The binder covered an arginine-rich patch of strands and loops on the DUF1918 domain-containing protein from Arthrobacter. It was an antibody Fv, and its structures and binding effects were all predicted by computation, with none measured.

Target sequence: MTLPTITATPTRIRNLGALRRGDAVEARIENDVQYRGRVVRTAPGVGLVWIREDEGGDRRTVSQSDYSIWRVPEVA

Starting Fv: VH: QVQLVQSGAEVKKPGASVKVSCKAFGYIYGDDEIHWVRQAPGQGLEWVGWILLDLGVTNYAQKFQGRVTMTRDTSISTAYMELSRLRSDDTAVYYCARLSHITDALDIWGQGTMVTVSS VL: DIQMTQSPSSVSASVGDRVTIACRASESVEDDLNWYQQRPGKAPQLLIYAADNLHSGVPSRFSGSGSGTDFTLTINSLQPEDFATYYCQQDFNSLLTFGGGTKLEIK

Modelled complex:
Amino acid sequence: MTLPTITATPTRIRNLGALRRGDAVEARIENDVQYRGRVVRTAPGVGLVWIREDEGGDRRTVSQSDYSIWRVPEVA
Amino acid sequence: QVQLVQSGAEVKKPGASVKVSCKAFGYIYGDDEIHWVRQAPGQGLEWVGWILLDLGVTNYAQKFQGRVTMTRDTSISTAYMELSRLRSDDTAVYYCARLSHITDALDIWGQGTMVTVSS
Amino acid sequence: DIQMTQSPSSVSASVGDRVTIACRASESVEDDLNWYQQRPGKAPQLLIYAADNLHSGVPSRFSGSGSGTDFTLTINSLQPEDFATYYCQQDFNSLLTFGGGTKLEIK
């Protein structure tokens, strides 16, 4: 039996190039979560990520200038 | 039905600038991007850059950094690409194309604008 | 920059044939790979997006497959209107590159 210990805390992503389509993320203002969703597209060079919101399924443009972006670890 | 209509052909001398327009008819979402793609005679497709219509944010291929400027005028549903310090190897058909916020693919293309750079 | 290599650069085939065109990325693009058809003198048209999704109005004889670095466009039972040039295009990180193209000619 294999028992990997998984610490499932979100980590701040400062380099958007580390994000991949399908990653679960949060957009936060002063550590308050404003949006939750899945990455659909990135433009790291201009500080943008597009997410499909978990609630409602809307596509949202998220700018690093306005939000901190946090990757939510996936639970296997 | 979305359609992209581009400005007419241009003949320029080396060192000049050219500004190509791309007018959208029908509905275009602010989340949509307008991409510019060029094709030199007998050659393949080459991506130049994009502009996000709502925010006006631009992203350019490294090759064109410092020579290309993309803008838009949302009041007339028109995007522009300006290329400066033209060289003979900038001779190409320049296409605008919409990247759909639904498919993330270039699903609507303008008719193309021939730009000829010759001395 | 992610380089996209298409093969073959040209292919001759007959109406009714099955043709396979390959596209390889220099690094993983996941499924951010699109295919376009360009008829002579015309703008390109979208065929397939996200590796294997048929664009609206595209005939079912077209199909795409692959992920990561290796992708394939397949055309079953070629029709006269399919003789054109085909391009793959990646869109990883919103910095697009196209393959060099594959010209499909009538035999």

Binder residues carry H: for the heavy chain or L: for the light chain, and target residues have no prefix. Numbering is sequential along each chain and follows no antibody scheme.

In the starting model, which served as the first lead, acidic binder residues formed salt bridges with R20, R21, R41 and R59. CDR-H2 lay over the more hydrophobic A43, V46, L48 and W50, while CDR-L3 ran alongside R41 to P44.

The likely effect of L:F92->Y, in CDR-L3, was that binding became neither stronger nor weaker. Phenylalanine had rested against R20, whereas tyrosine only grazed it. The added hydroxyl apparently found nothing useful to do, and the starting design remained the current lead.

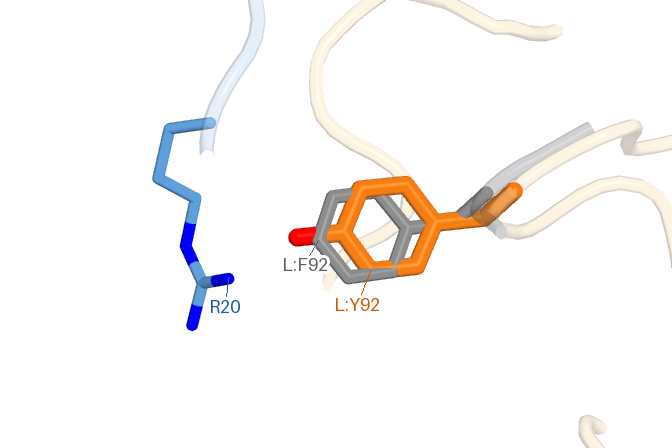
L:F92->Y beside R20, with the old side chain in gray, the new one in orange and the target in blue. Only one of the repeated predictions is pictured each time, with dashes for its possible hydrogen bonds; some don't hold up in repeat predictions, and the text doesn't count them.

H:D104->G, in CDR-H3, was predicted to destabilize binding. Aspartate had formed a salt bridge with R59, and glycine made no lasting contact with the target. Losing a negative charge beside this basic surface was the probable cost, so aspartate stayed.

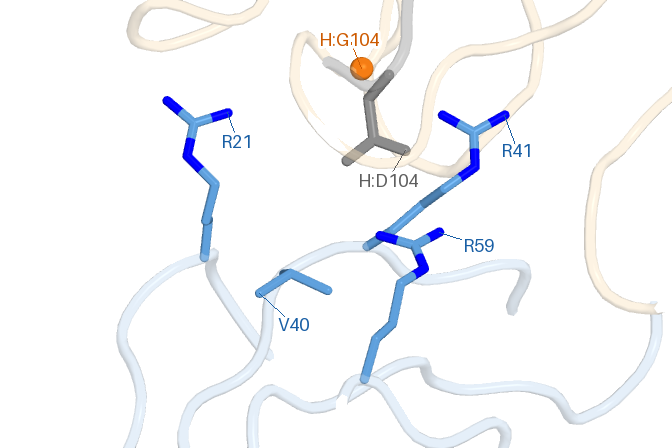
H:D104->G with R21, V40, R41 and R59.

L:F92->L rendered the binder more potent than the current lead in the predictions. Leucine gave up the ring's contact with R20 and had no stable target partner, while elsewhere H:D31 gained a salt bridge to R59. The local contacts did not explain the gain, though a smaller, nonaromatic side chain may have suited the loop better than either ring. This mutant became the current lead.

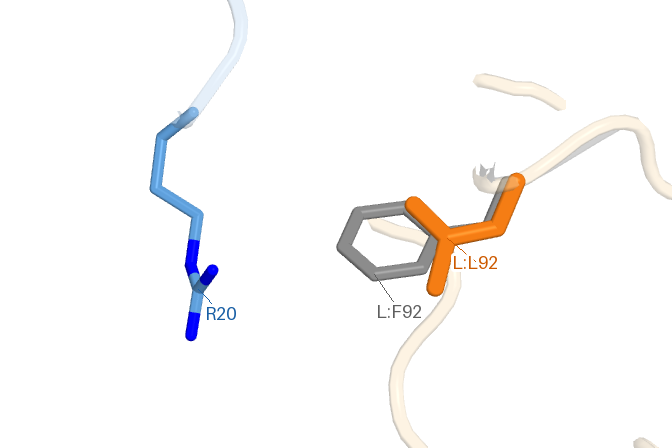
L:F92->L with R20.

With L:N93->Y in CDR-L3, computed binding stayed put. Asparagine had hydrogen-bonded to T42 and touched P44. Tyrosine lost the hydrogen bond but lay against both G17 and P44, so the new packing may have offset the loss. The mutation was not kept.

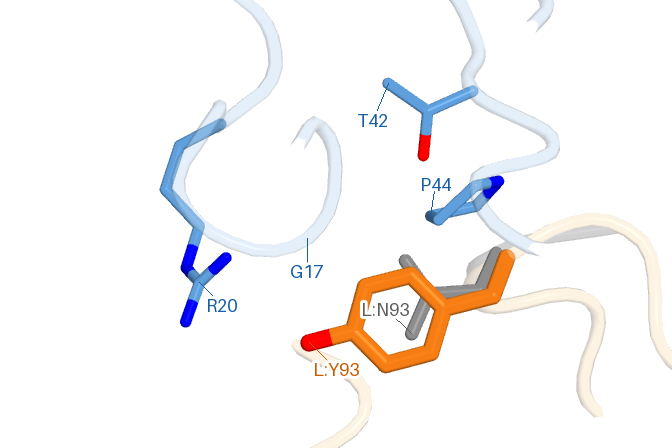
L:N93->Y with G17, R20, T42 and P44.

Under H:H101->R, in CDR-H3, the modelled interface became neither stronger nor weaker. Histidine had leaned on R59 and hydrogen-bonded to it through the binder's backbone. Arginine kept the packing and bonded to the backbone of R59, but it brought like charges together, and the H:D31 salt bridge to R59 disappeared. These changes seemed to balance out, and histidine stayed.

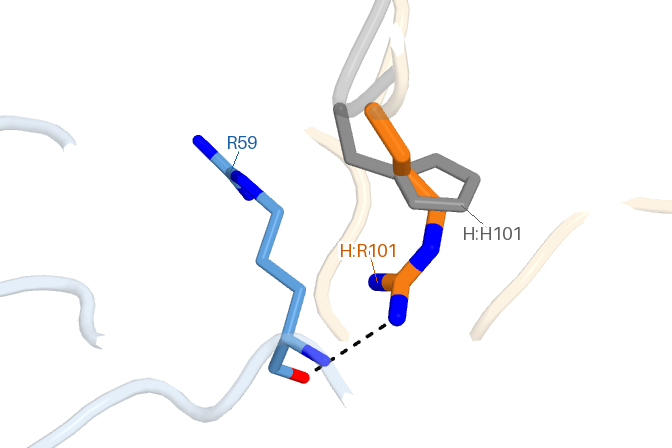
H:H101->R with R59.

In the presence of H:D104->E, predicted binding appeared enhanced. Glutamate preserved the salt bridge to R59 and added packing against V40. Nearby, H:H101 exchanged its backbone hydrogen bond to R59 for a side-chain one, and its backbone now bonded to R52. The extra methylene probably supplied reach and a little nonpolar surface without sacrificing charge. The mutation joined L:F92->L in the current lead.

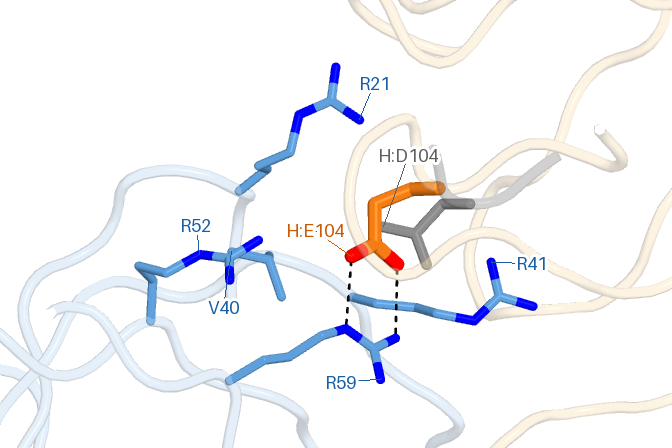
H:D104->E with R21, V40, R41, R52 and R59.

The expected effect of H:H101->Y was weaker binding. Tyrosine retained the backbone hydrogen bond to R52 and still lay against R59, but histidine's hydrogen bond to R59 was gone. Since the tolerated arginine had also bonded to R59, that polar link may have mattered more than an aromatic ring. The mutant was set aside.

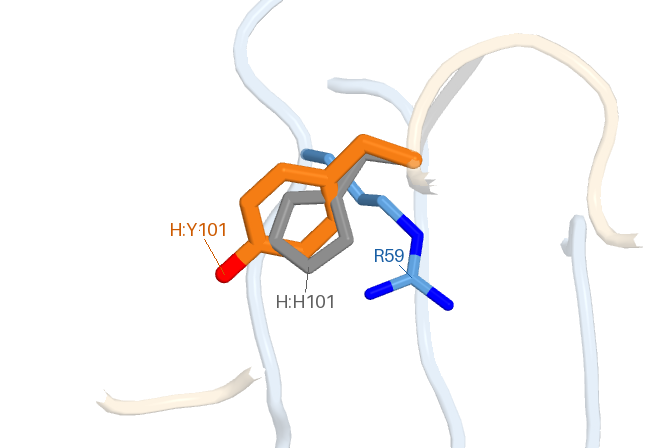
H:H101->Y with R59.

For H:L52->W, in CDR-H2, the computed verdict was a large destabilization of binding. Leucine had sat against the target's W50, and tryptophan spread across L48, W50 and T61. H:E104 gained a salt bridge to R41 and L:L92 met R20, but H:W50 lost contact with the target's W50, and H:H101 lost its hydrogen bonds to R52 and R59. The bulky indole probably pushed neighbouring heavy-chain contacts out of place. Leucine was retained.

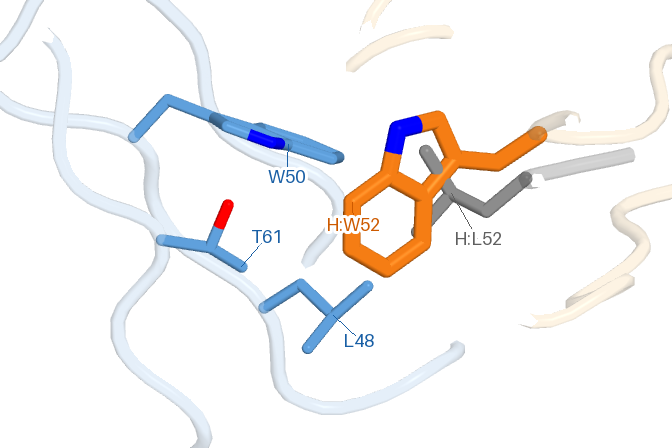
H:L52->W with the target's L48, W50 and T61.

L:E30->Y, in CDR-L1, made the binder more potent than the current lead, as modelled. Glutamate had lain against R20 and formed a salt bridge with it. Tyrosine kept the packing and made a hydrogen bond instead. An aromatic ring can offer arginine a broad face and costs less to desolvate than a carboxylate, which may have outweighed the lost charge pair. The mutation was carried forward.

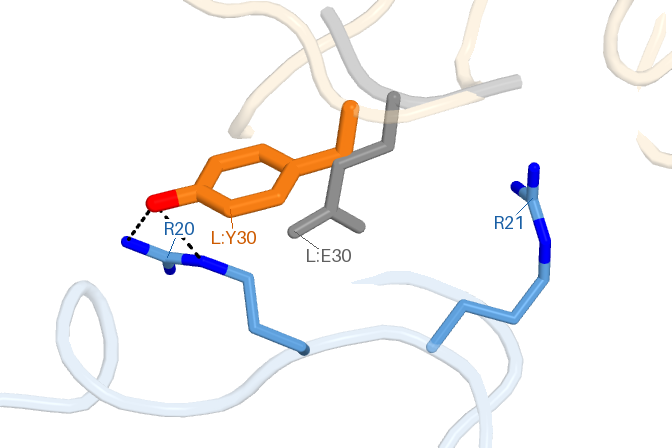
L:E30->Y with R20 and R21.

When L:N93->K was made, predicted binding went down. Lysine touched G17 and P44 but lacked asparagine's hydrogen bond to T42, and L:Y30 lost its hydrogen bond to R20. Tyrosine at L:93 had given up the T42 bond without penalty, so the likelier causes were the added positive charge on a basic surface and the disturbance at R20. Asparagine stayed.

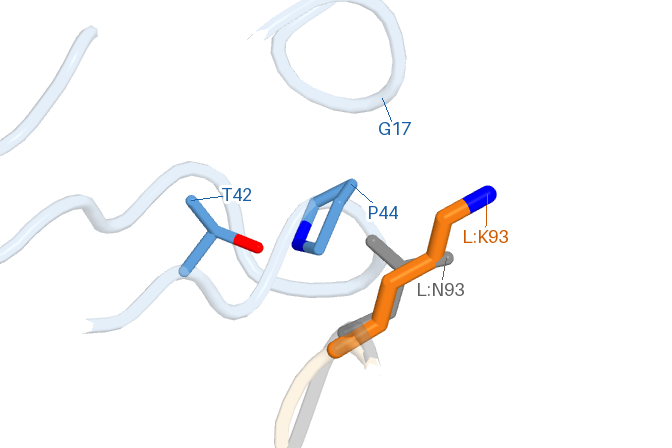
L:N93->K with G17, T42 and P44.

Under H:I102->D, in CDR-H3, the computed strength of the interface was about the same. Neither isoleucine nor aspartate made a persistent contact with the target. Extra negative charge seemed to offer little without a partner, and the current lead was unchanged.

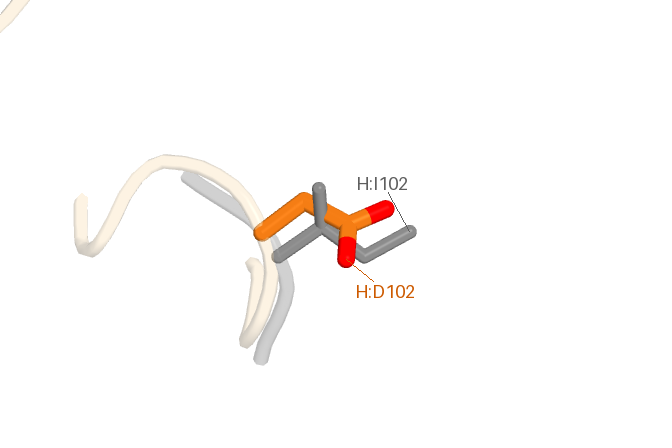
H:I102->D, with no target residue near enough to be drawn.

With L:D91->G present in CDR-L3, modelled binding appeared unaffected. Aspartate's salt bridge to R41 vanished and glycine put nothing in its place, but H:E104 picked up both packing and a salt bridge with R41. That substitute pairing may have covered the loss. The mutation was not adopted.

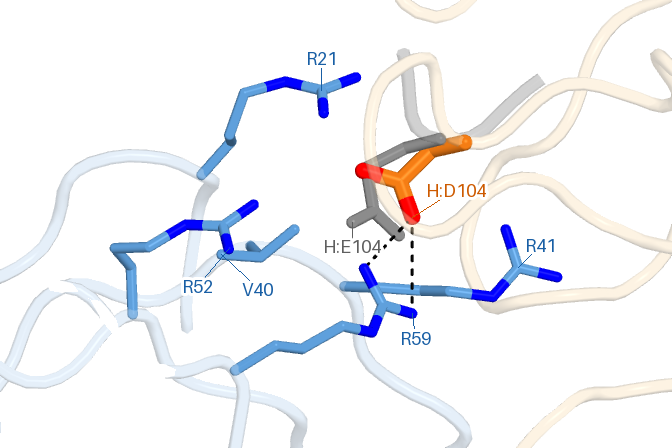
L:D91->G with R41.

The predicted effect of L:S94->D, also in CDR-L3, was neither a gain nor a loss in binding. Serine's side chain had hydrogen-bonded to R41 and to the backbone of T42. Aspartate replaced those bonds with a salt bridge to R41, keeping the backbone-to-backbone bond with T42 and the contact with A43. H:E104 also gained a salt bridge and a backbone hydrogen bond to R41. The exchange was apparently even, and serine stayed.

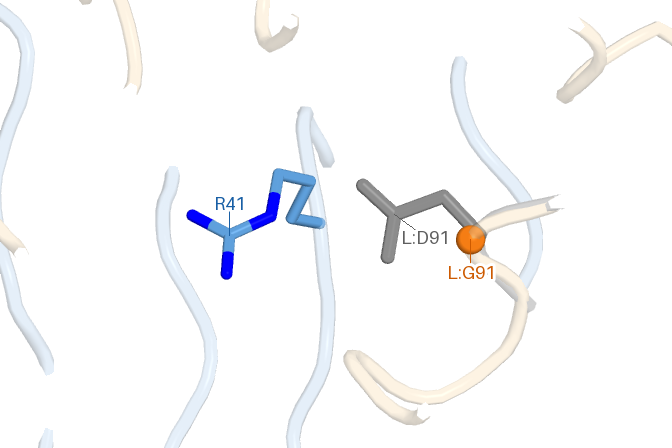
L:S94->D with R41, T42, A43 and the target's W50.

H:E104->D was computed to be destabilizing for binding. The shorter acid still paired with R59 but no longer reached V40. This agreed with the earlier opposite mutation and suggested that length mattered as well as charge. Glutamate was kept.

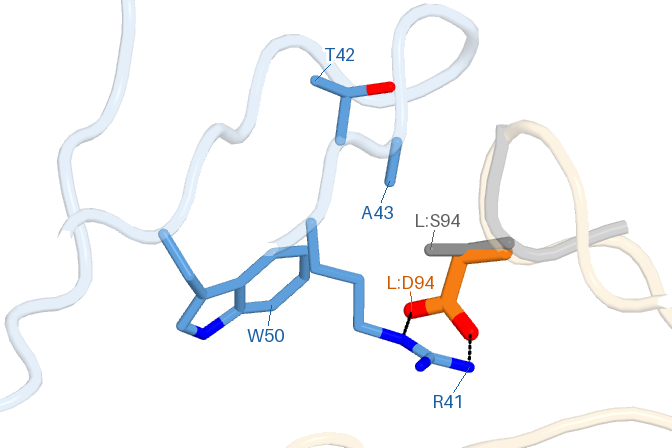
H:E104->D with R21, V40, R41, R52 and R59.

H:E104->W was predicted to leave the binder far less potent than the current lead. Tryptophan pressed against V40, R41, W50 and R59, but the salt bridge to R59 was lost, as was the backbone hydrogen bond from H:H101 to R52. Broader packing apparently could not replace the charge, and the bulk may have distorted the loop. The mutant was dropped.

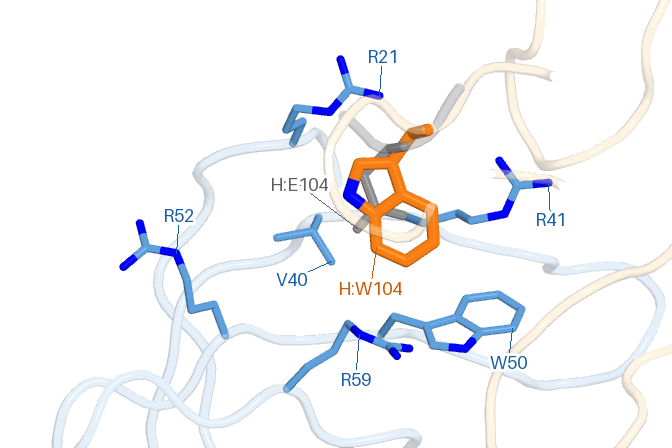
H:E104->W with the target's R21, V40, R41, W50, R52 and R59.

The best design of the series carried L:F92->L, H:D104->E and L:E30->Y. It was predicted to bind far better than the start, and its interface was modelled with confidence.

Final Fv: VH: QVQLVQSGAEVKKPGASVKVSCKAFGYIYGDDEIHWVRQAPGQGLEWVGWILLDLGVTNYAQKFQGRVTMTRDTSISTAYMELSRLRSDDTAVYYCARLSHITEALDIWGQGTMVTVSS VL: DIQMTQSPSSVSASVGDRVTIACRASESVYDDLNWYQQRPGKAPQLLIYAADNLHSGVPSRFSGSGSGTDFTLTINSLQPEDFATYYCQQDLNSLLTFGGGTKLEIK

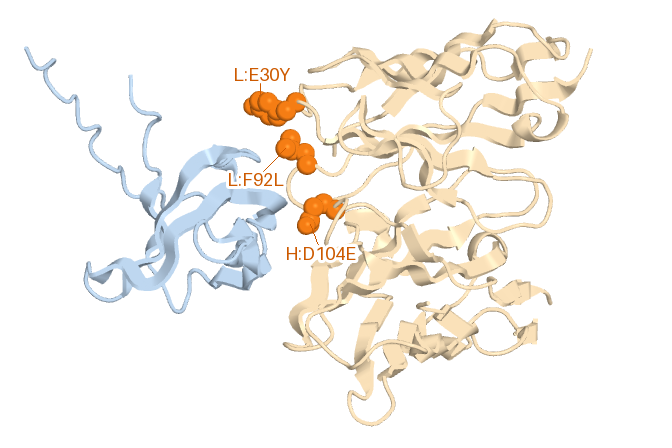
The final complex, with the target in pale blue, the binder in pale orange and the side chains that differ from the start as orange spheres.

Overall, the predictions favored giving each target arginine a suitable partner. R59 was best served by glutamate at H:104, long enough to touch V40 as well, together with a hydrogen-bonding residue such as histidine at H:101. R20 preferred tyrosine to glutamate at L:30. L:D31 and L:D32 paired with R21, and H:E33 and L:D91 with R41, though only L:D91 was varied and it appeared dispensable. Leucine was favored at H:52, beside H:W50 on the hydrophobic patch, and over aromatic rings at L:92. Small polar residues at L:93 and L:94 sufficed along T42.

The predictions argued against tryptophan at H:52 or H:104, shortening or removing the acid at H:104, tyrosine at H:101 and lysine at L:93. Neither added bulk nor added negative charge was enough in itself to improve predicted binding.